# Varying a minibinder against the R46 recombinase

An isoleucine sits midway along a helix in the catalytic domain of the R46 site-specific recombinase from Escherichia coli, with methionines toward one end and arginines toward the other. This is the surface that our helical, 64-residue minibinder faces.

Target sequence: RLFGYARVSTSQQSLDIQIKGLKEAGVKASRIFTDKASGSSTDRKGLDLLRMKVEEGDVTLVKKLDRLGRDTADMIQLTKEFDAQGVAVRFIDDGISTDGEMGKMVVTILSAVAQAERRRILERTNEGRQEAKLKG

Starting binder: ENDVQRIERKFKEFFAFLEREFIVTEEDKRDFRRIIRSLRKSDDFEDEAFNFLLFLAKIVRANQ

The two are predicted to dock like this:
Amino acid sequence: RLFGYARVSTSQQSLDIQIKGLKEAGVKASRIFTDKASGSSTDRKGLDLLRMKVEEGDVTLVKKLDRLGRDTADMIQLTKEFDAQGVAVRFIDDGISTDGEMGKMVVTILSAVAQAERRRILERTNEGRQEAKLKG
Amino acid sequence: ENDVQRIERKFKEFFAFLEREFIVTEEDKRDFRRIIRSLRKSDDFEDEAFNFLLFLAKIVRANQ
């Protein structure tokens, strides 16, 4: 099954363009999920519904890399989550996906980065703890 | 092998794949070397990976 996700911060016109592109790529309107930031808040209800509906073997289409998630860390985590479920993600305009030979390399890079960031956070926490002990 | 070295190796493996499967220009090769230098100095690996993916997307789109 093909699913679609679209996200904007402010522009309804930009959202409509993404939705049109997803439909042209073959995604049924009932399988397109959207999020739009408004003013001082962001709600990811569309993304959460998408995550609940996809199953192994499904494909999620997103227009561009920067339309998945709120920021880079979020995009990386979401992409890894979909991959772990057996759900491919395809970034239509970027020509990048998580399936196939190229997709395996994408996921490998994102996994290596996530692991490195986790280790760096732990090291900073341990250094703070050790410094506190030495001040006694 | 530390984390920066591991990430760099993955970037290089992917770029080698691109050189085999796509048309990669001399400008692309210069840009890749700049990306590697940035990675070596970076304290934000997630941002470096995102920038690398945008770089990949540019090459893939140019070949469509």
């Amino acid at each position: 099954r093909l699913f679609g996700y679209a996200r904007v911060s402010t522009s309804q016109q930009s959202l409509d363009i993404q939705i049109k592109g997803l439909k042209e790529a073959g995604v049924k309107a009932s399988r397109i999920f959207t999020d739009k930031a408004s003013g001082s808040s962001t709600d990811r209800k569309g993304l959460d519904l998408l995550r609940m509906k996809v199953e192994e073997g499904d494909v999620t289409l997103v227009k561009k890399l920067d339309r998945l998630g709120r920021d880079t860390a979020d995009m990386i985590q979401l992409t890894k989550e979909f991959d772990a479920q057996g759900v491919a993600v395809r970034f239509i305009d970027d020509g990048i996906s998580t399936d196939g030979e190229m997709g395996k390399m994408v996921v490998t890079i994102l996994s290596a980065v996530a692991q490195a960031e986790r280790r760096r956070i732990l090291e900073r926490t341990n250094e703070g703890r050790q410094e506190a002990k030495l001040k006694g | 092998e530390n984390d920066v070295q591991r990430i760099e190796r993955k970037f290089k493996e992917f770029f080698a794949f691109l050189e085999r499967e796509f048309i990669v220009t001399e400008e692309d090769k210069r840009d890749f070397r700049r990306i590697i230098r940035s990675l070596r100095k970076s304290d934000d690996f997630e941002d470096e990976a995102f920038n690398f993916l945008l770089f990949l997307a540019k090459i893939v789109r140019a070949n469509q």

All structures and binding outcomes here are computed predictions, with no affinity measurements behind them. Each candidate is made from the baseline, the best design so far, and compared with it. Mutations are always in the binder, and residues numbered 65 or higher belong to the target.

1. Are glutamate in place of Arg6, glutamine in place of Phe17 and asparagine in place of Asp44 expected to increase affinity? Arg6 lies near the target's like-charged Arg119, Phe17 covers Glu101, Met102 and Met105, and Asp44 grazes Arg120. Result: No, a large decrease is expected. Glu6 gains a salt bridge to Arg119, but Gln17 keeps only Met105 and Asn44 makes no lasting contact. Lost packing may outweigh the new charge pair.

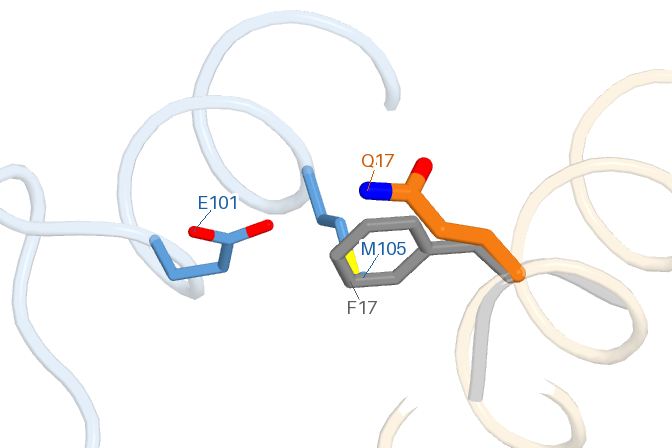
Glutamine (orange) in place of Phe17 (gray, overlaid), with the target's Glu101 and Met105 in blue. The close-ups each come from a single predicted structure, whose polar contacts are dashed; the description keeps to bonds found in a majority of the models.

2. Can a variant with tryptophan in place of Phe11, tyrosine in place of Phe14 and glutamine in place of Asp43 out-bind the baseline? Both phenylalanines touch the target's Ile109, Phe14 also meets Met102, Met105 and Val106, and Asp43's backbone hydrogen-bonds to Arg120. Result: No, it is predicted to fall far short. No reliable binding pose emerges, so contacts cannot explain why.

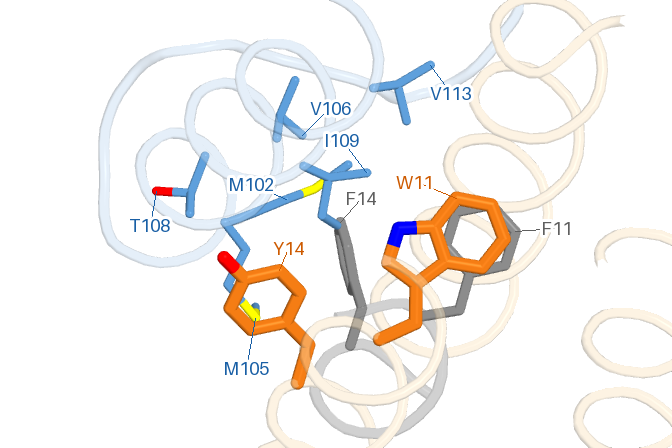
Tyrosine in place of Phe14 and tryptophan in place of Phe11, with target Met105, Val106 and Ile109.

3. How does isoleucine in place of Leu53, which rests against the target's Leu65 and Val106, affect predicted binding? Result: It probably underperforms the baseline by a wide margin. Ile53 keeps Leu65 but trades Val106 for Leu110. The two side chains are the same size, so branching next to the backbone may be the problem.

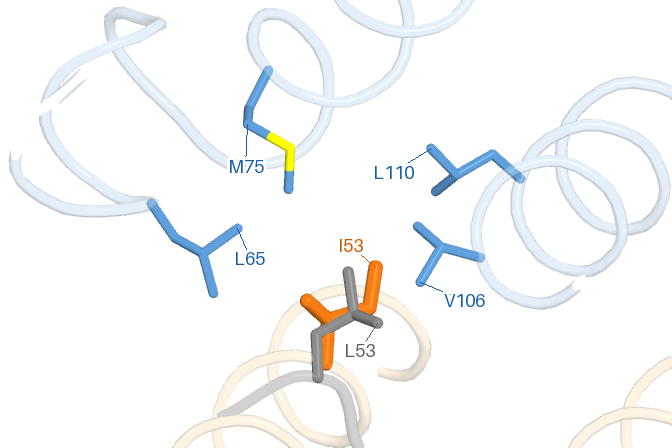
Isoleucine in place of Leu53, with target Leu65, Val106 and Leu110.

4. Assume methionine in place of Phe11, isoleucine in place of Leu54 and lysine in place of Ala57. Phe11 contacts the target's Ile109, Leu54 brushes Leu65, and Ala57 lies against Asp94 and Ile96. Is binding predicted to drop? Result: Yes, a drop is predicted. Met11 and Ile54 keep the same partners, while Lys57 forms a salt bridge with Asp94 but leaves Ile96. Losing that contact, or the ring at position 11, could be responsible.

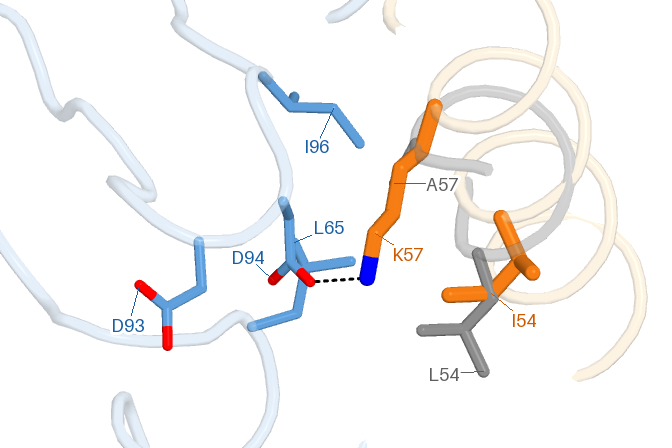
Lysine in place of Ala57 and isoleucine in place of Leu54, with target Leu65, Asp94 and Ile96.

5. Should we prioritize tryptophan in place of Lys10, leucine in place of Ala49 and asparagine in place of Ala57? On the target, Lys10 touches Thr108, Ala49 touches Val113, and Ala57 meets Asp94 and Ile96. Result: No, predicted binding falls sharply. Trp10 keeps Thr108, Leu49 adds Ile76 and Leu110, and Asn57 trades Ile96 for a hydrogen bond to Gly95's backbone. The larger residues may crowd a close fit.

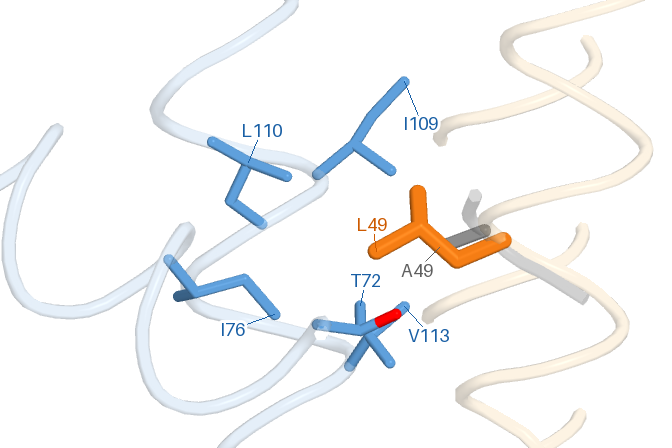
Leucine in place of Ala49, with target Ile76, Leu110 and Val113.

6. Are tyrosine in place of Asp43 and tryptophan in place of Leu54 expected to increase affinity? Asp43, in a loop, bonds through its backbone to the target's Arg120, and Leu54 only skims Leu65. Result: No, a steep decrease is expected. The binder cannot be placed with confidence, leaving the cause open.

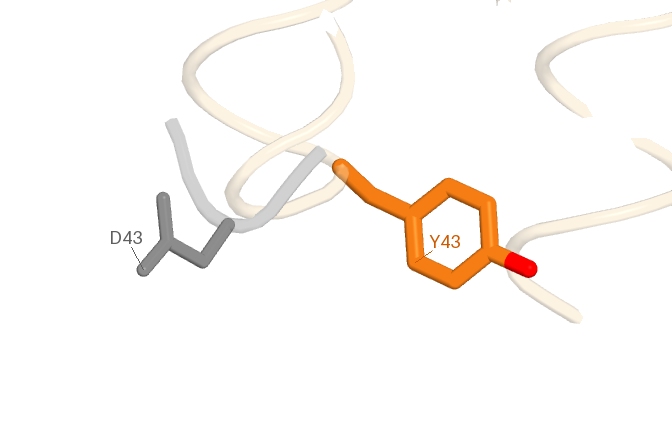
Tyrosine in place of Asp43, with the old binder overlaid on the new pose.

7. Can tyrosine in place of Asp3, methionine in place of Phe14 and tyrosine in place of Leu53 beat the baseline? Asp3 touches the target's Ala116 and pairs with Arg119, Phe14 covers the patch from Met102 to Ile109, and Leu53 meets Leu65 and Val106. Result: No, the prediction is roughly a tie. Tyr3 loses the salt bridge but hydrogen-bonds to Glu123, and Met14 covers the same patch. Tyr53 leaves Val106 for Ile96 and a hydrogen bond to Asp94. Gains and losses may cancel.

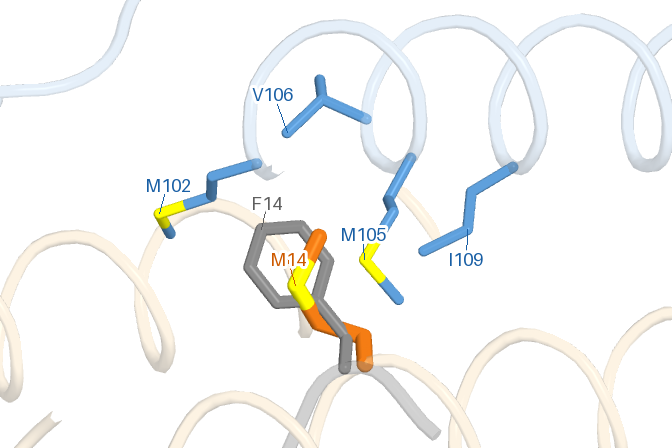
Methionine in place of Phe14, with target Met102, Met105, Val106 and Ile109.

8. How does asparagine in place of Phe17 compare with the baseline? The ring lies across the target's Glu101, Met102 and Met105. Result: It is predicted to do far worse. There is no dependable pose to inspect, but a short polar side chain plausibly cannot cover the methionines.

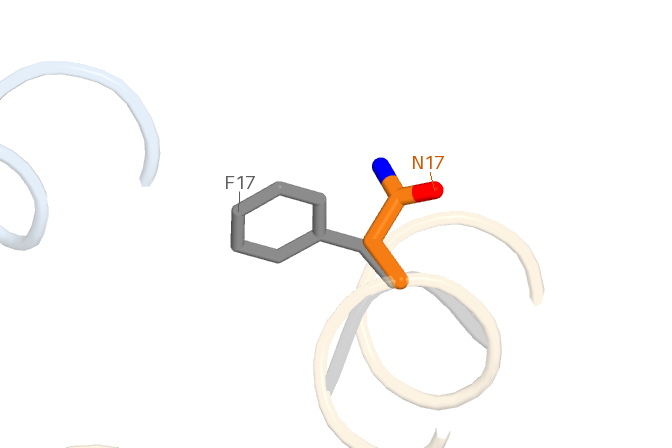
Asparagine in place of Phe17, with the old binder overlaid on the new pose.

9. Assume leucine in place of Phe45, which leans on the target's Ala116. Is binding predicted to drop? Result: No, it is predicted to stay about level. Leu45 only brushes Val113, Ala116 and Arg120, suggesting that the ring contributes little. The starting design remains the baseline.

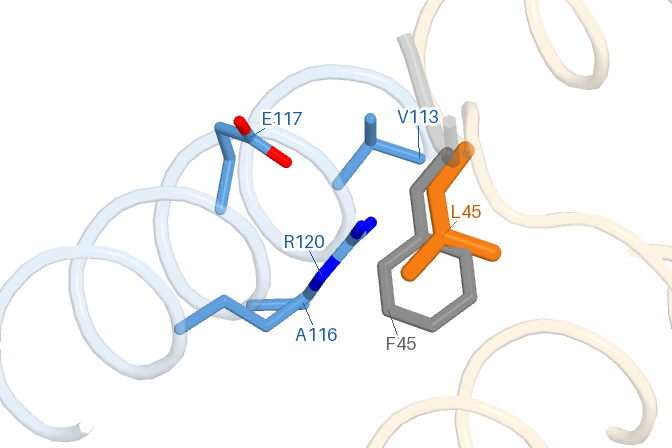
Leucine in place of Phe45, with target Val113, Ala116 and Arg120.

10. Should we prioritize glycine in place of Lys10, leucine in place of Phe45 and serine in place of Ala57? Lys10 meets the target's Thr108, Phe45 meets Ala116, and Ala57 meets Asp94 and Ile96. Result: Yes, predicted binding rises, and all three mutations enter the baseline. Gly10 and Leu45 hardly touch the target, while Ser57 keeps alanine's partners and hydrogen-bonds to Asp94's backbone. That bond may help, though serine is not tested alone.

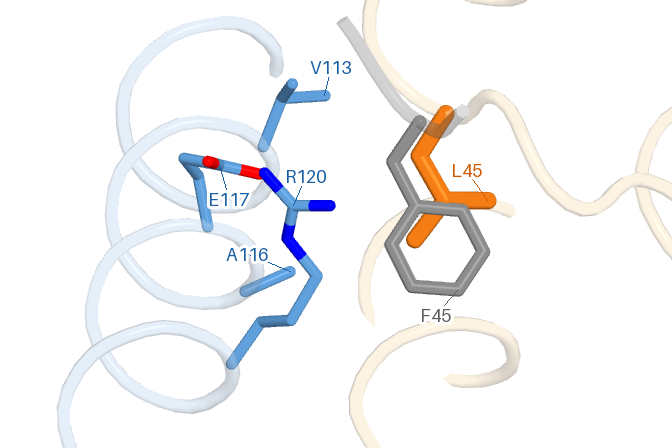
Leucine in place of Phe45, with target Val113, Ala116, Glu117 and Arg120.

11. Is lysine in place of Phe17, over the target's Glu101, Met102 and Met105, expected to increase affinity? Result: No, little change is expected, and phenylalanine stays. Lys17 keeps those partners and adds a salt bridge to Glu101. Its long carbon chain probably substitutes for the ring in a way that the shorter glutamine and asparagine cannot.

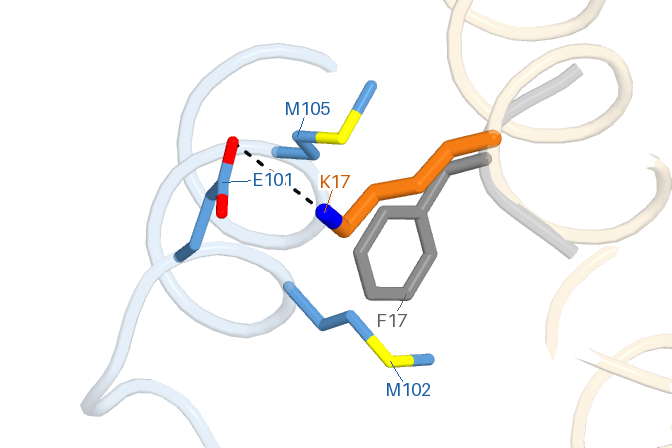
Lysine in place of Phe17, with target Glu101, Met102 and Met105.

12. Can a variant with valine in place of Leu56, which has no consistent target contact, out-bind the baseline? Result: Yes, by a slight predicted margin, and valine is carried forward. Val56 settles against Ile96 on the target's strand, so its compact shape seems to supply useful nonpolar packing.

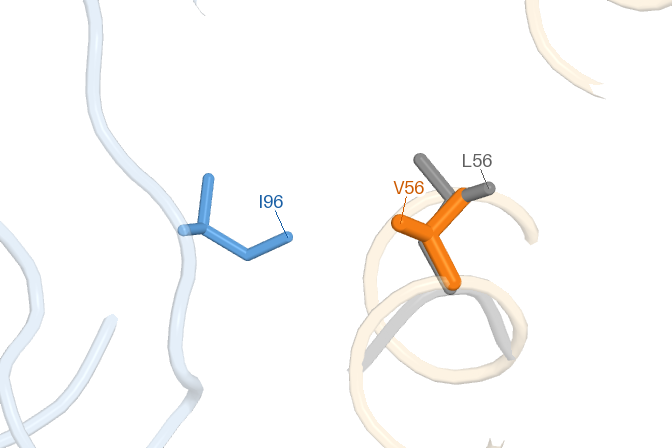
Valine in place of Leu56, with target Ile96.

13. How do serine in place of Arg6, asparagine in place of Glu46 and tryptophan in place of Leu53 affect the binder? Arg6 touches the target's Ala112, Glu46 spans Ala73, Ile76 and Val113, and Leu53 meets Leu65 and Val106. Result: The candidate is predicted to underperform badly. Ser6 loses steady contact, Asn46 trades Val113 for Thr72, and Trp53 leaves Leu65 while adding Met75, Ile76, Ile109 and Leu110. Tryptophan may fit awkwardly, or the shorter residues may give up too much.

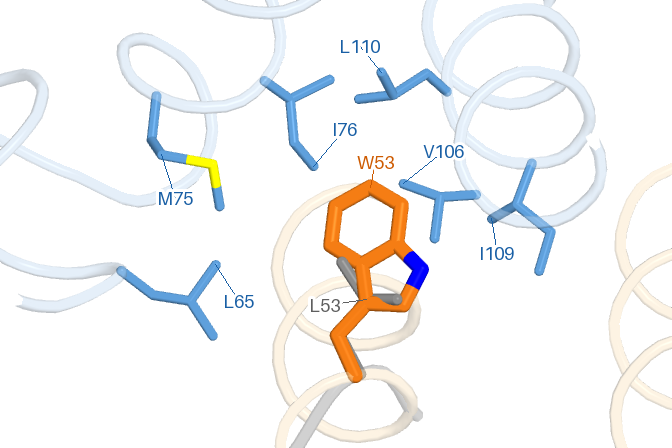
Tryptophan in place of Leu53, with target Leu65, Met75, Ile76 and Leu110.

14. Assume aspartate in place of Arg6, which rests on the target's Ala112 near the positive Arg119. Is binding predicted to drop? Result: Yes, it is predicted to weaken. Asp6 removes the like-charge pairing but scarcely reaches Ala112. Arginine's packing may be worth more than the repulsion costs, and aspartate also tends to destabilize helices.

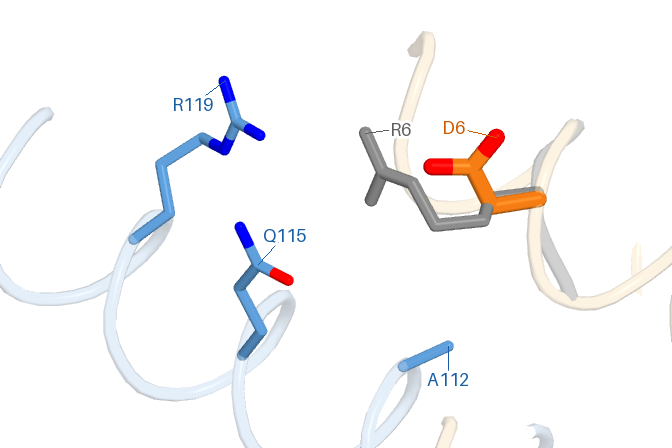
Aspartate in place of Arg6, with target Ala112, Gln115 and Arg119.

15. Should we prioritize phenylalanine in place of Asp44, tyrosine in place of Val56 and histidine in place of Arg61? Asp44 grazes the target's Arg120, Val56 contacts Ile96, and Arg61 contacts Asp94. Result: No, predicted binding falls. Phe44 still only grazes Arg120, Tyr56 adds Met102, and His61 hydrogen-bonds to Asp93's backbone. However, Phe14 loses Ile109 and Ser57 no longer packs against Asp94, hinting that the binder sits differently.

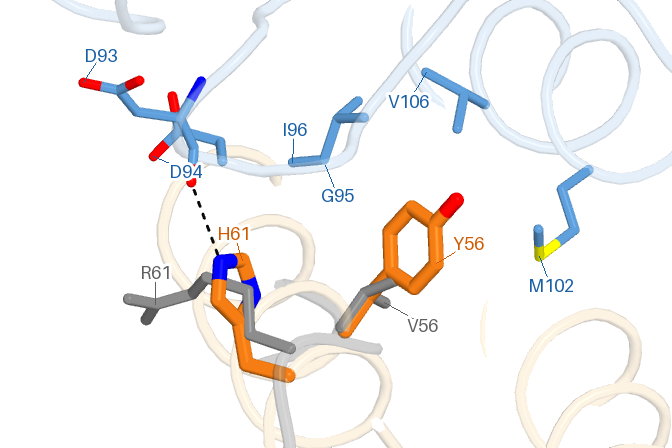
Tyrosine in place of Val56 and histidine in place of Arg61, with target Asp93, Asp94, Ile96 and Met102.

16. With Val56 now present, is lysine in place of Phe17 expected to increase affinity? The ring still covers the target's Glu101, Met102 and Met105. Result: No, essentially no change is expected, and the baseline stands. Lys17 again keeps these contacts and pairs with Glu101. The binder's Glu21 also comes near Glu101, which may offset the benefit.

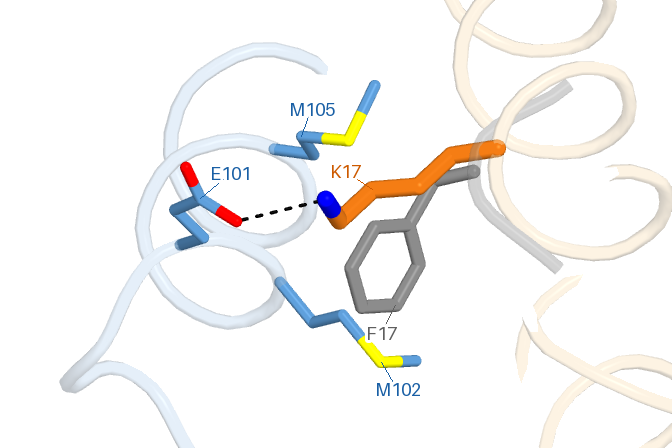
Lysine in place of Phe17, beside target Glu101, Met102 and Met105.

17. Can tyrosine in place of Asp3, alanine in place of Phe50 and lysine in place of Ser57 beat the baseline? Asp3 pairs with the target's Arg119, Phe50 lies against Leu65, Thr72 and Met75, and Ser57 bonds to Asp94's backbone. Result: No, predicted binding falls far short. No trustworthy pose results, so a cavity at position 50 or crowding at 57 is only a guess.

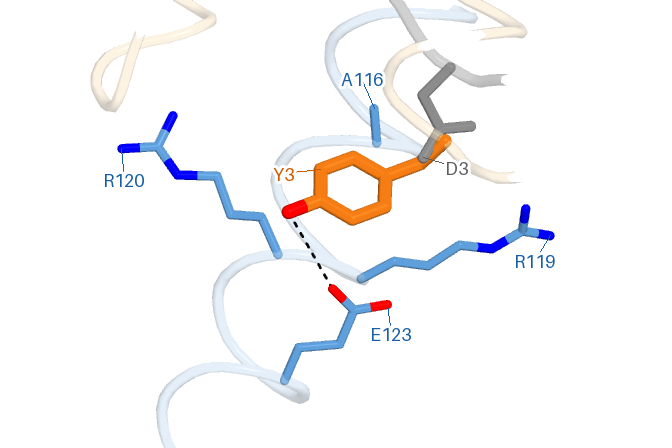
Tyrosine in place of Asp3, with target Ala116, Arg119, Arg120 and Glu123.

18. How does leucine in place of Ile7, which touches the target's Ala112 and Val113, affect predicted binding? Result: It probably underperforms the baseline slightly. Leu7 keeps Val113 but shifts from Ala112 to Ile109, and Asp3 loses its packing against Arg119. Isoleucine's shape seems to suit this spot a little better.

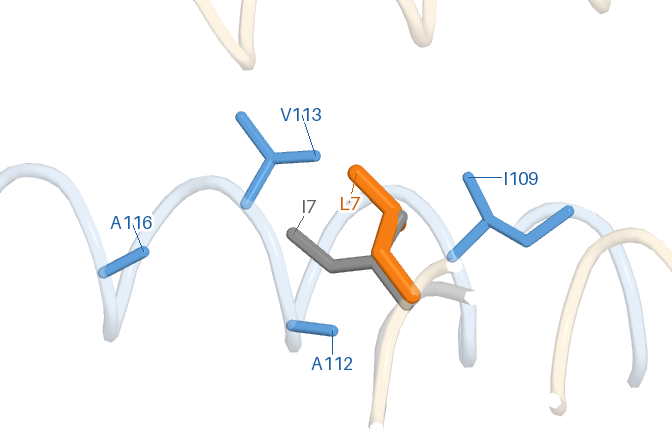
Leucine in place of Ile7, with target Ile109, Ala112 and Val113.

19. Assume leucine in place of Phe14 and tyrosine in place of Phe50. Phe14 covers the target's Met102, Met105, Val106 and Ile109, while Phe50 meets Leu65, Thr72 and Met75. Is binding predicted to drop? Result: No, it is predicted to rise slightly, and both mutations are kept. Leu14 gives up Val106 and Tyr50 gives up Met75, while the binder's Val60 gains Gly95 and Met102. The binder may settle better, but neither mutation can be credited alone.

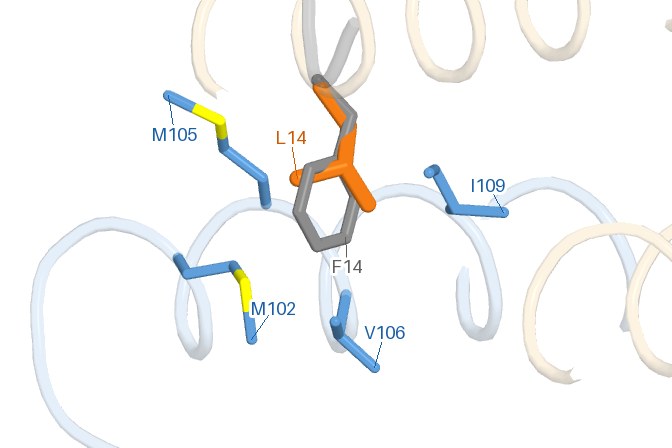
Leucine in place of Phe14, with target Met102, Met105, Val106 and Ile109.

Candidate 19 is the best design overall, with a confidently modelled interface and far better predicted binding than the start. It carries Gly10, Leu14, Leu45, Tyr50, Val56 and Ser57.

Final binder: ENDVQRIERGFKELFAFLEREFIVTEEDKRDFRRIIRSLRKSDDLEDEAYNFLLFVSKIVRANQ

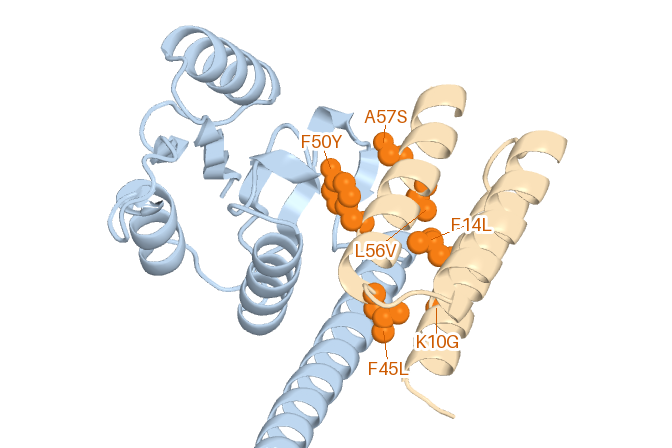
The final complex, with the target pale blue, the binder pale orange and side chains that differ from the start as orange spheres.

Against this target, the predictions favor a closely fitted nonpolar face. On the binder's first helix, that means Ile7 against the target's Ala112 and Val113, Phe11 against Ile109, and a hydrophobic residue at 14 beside Met102 and Met105. Position 17 needs enough reach to cover those methionines, which phenylalanine and lysine both provide.

On the third helix, they favor an aromatic ring at 50 and leucine at 53 against the target's Leu65, valine at 56 against Ile96, and a small residue such as serine at 57 beside Asp94. Around the edge, the best design keeps Arg6 on Ala112, Glu46 against Ile76 and Val113, salt bridges from Asp3 to Arg119 and Arg20 to Glu101, and loop backbone hydrogen bonds to Arg120.

The clearest predicted liabilities are asparagine at 17, isoleucine at 53 and aspartate at 6. Larger residues at 49 and 57 and replacements for Phe11 also look risky, though they appear only alongside other mutations. An added salt bridge or hydrogen bond is no guarantee of better predicted binding, especially when existing packing is lost with it.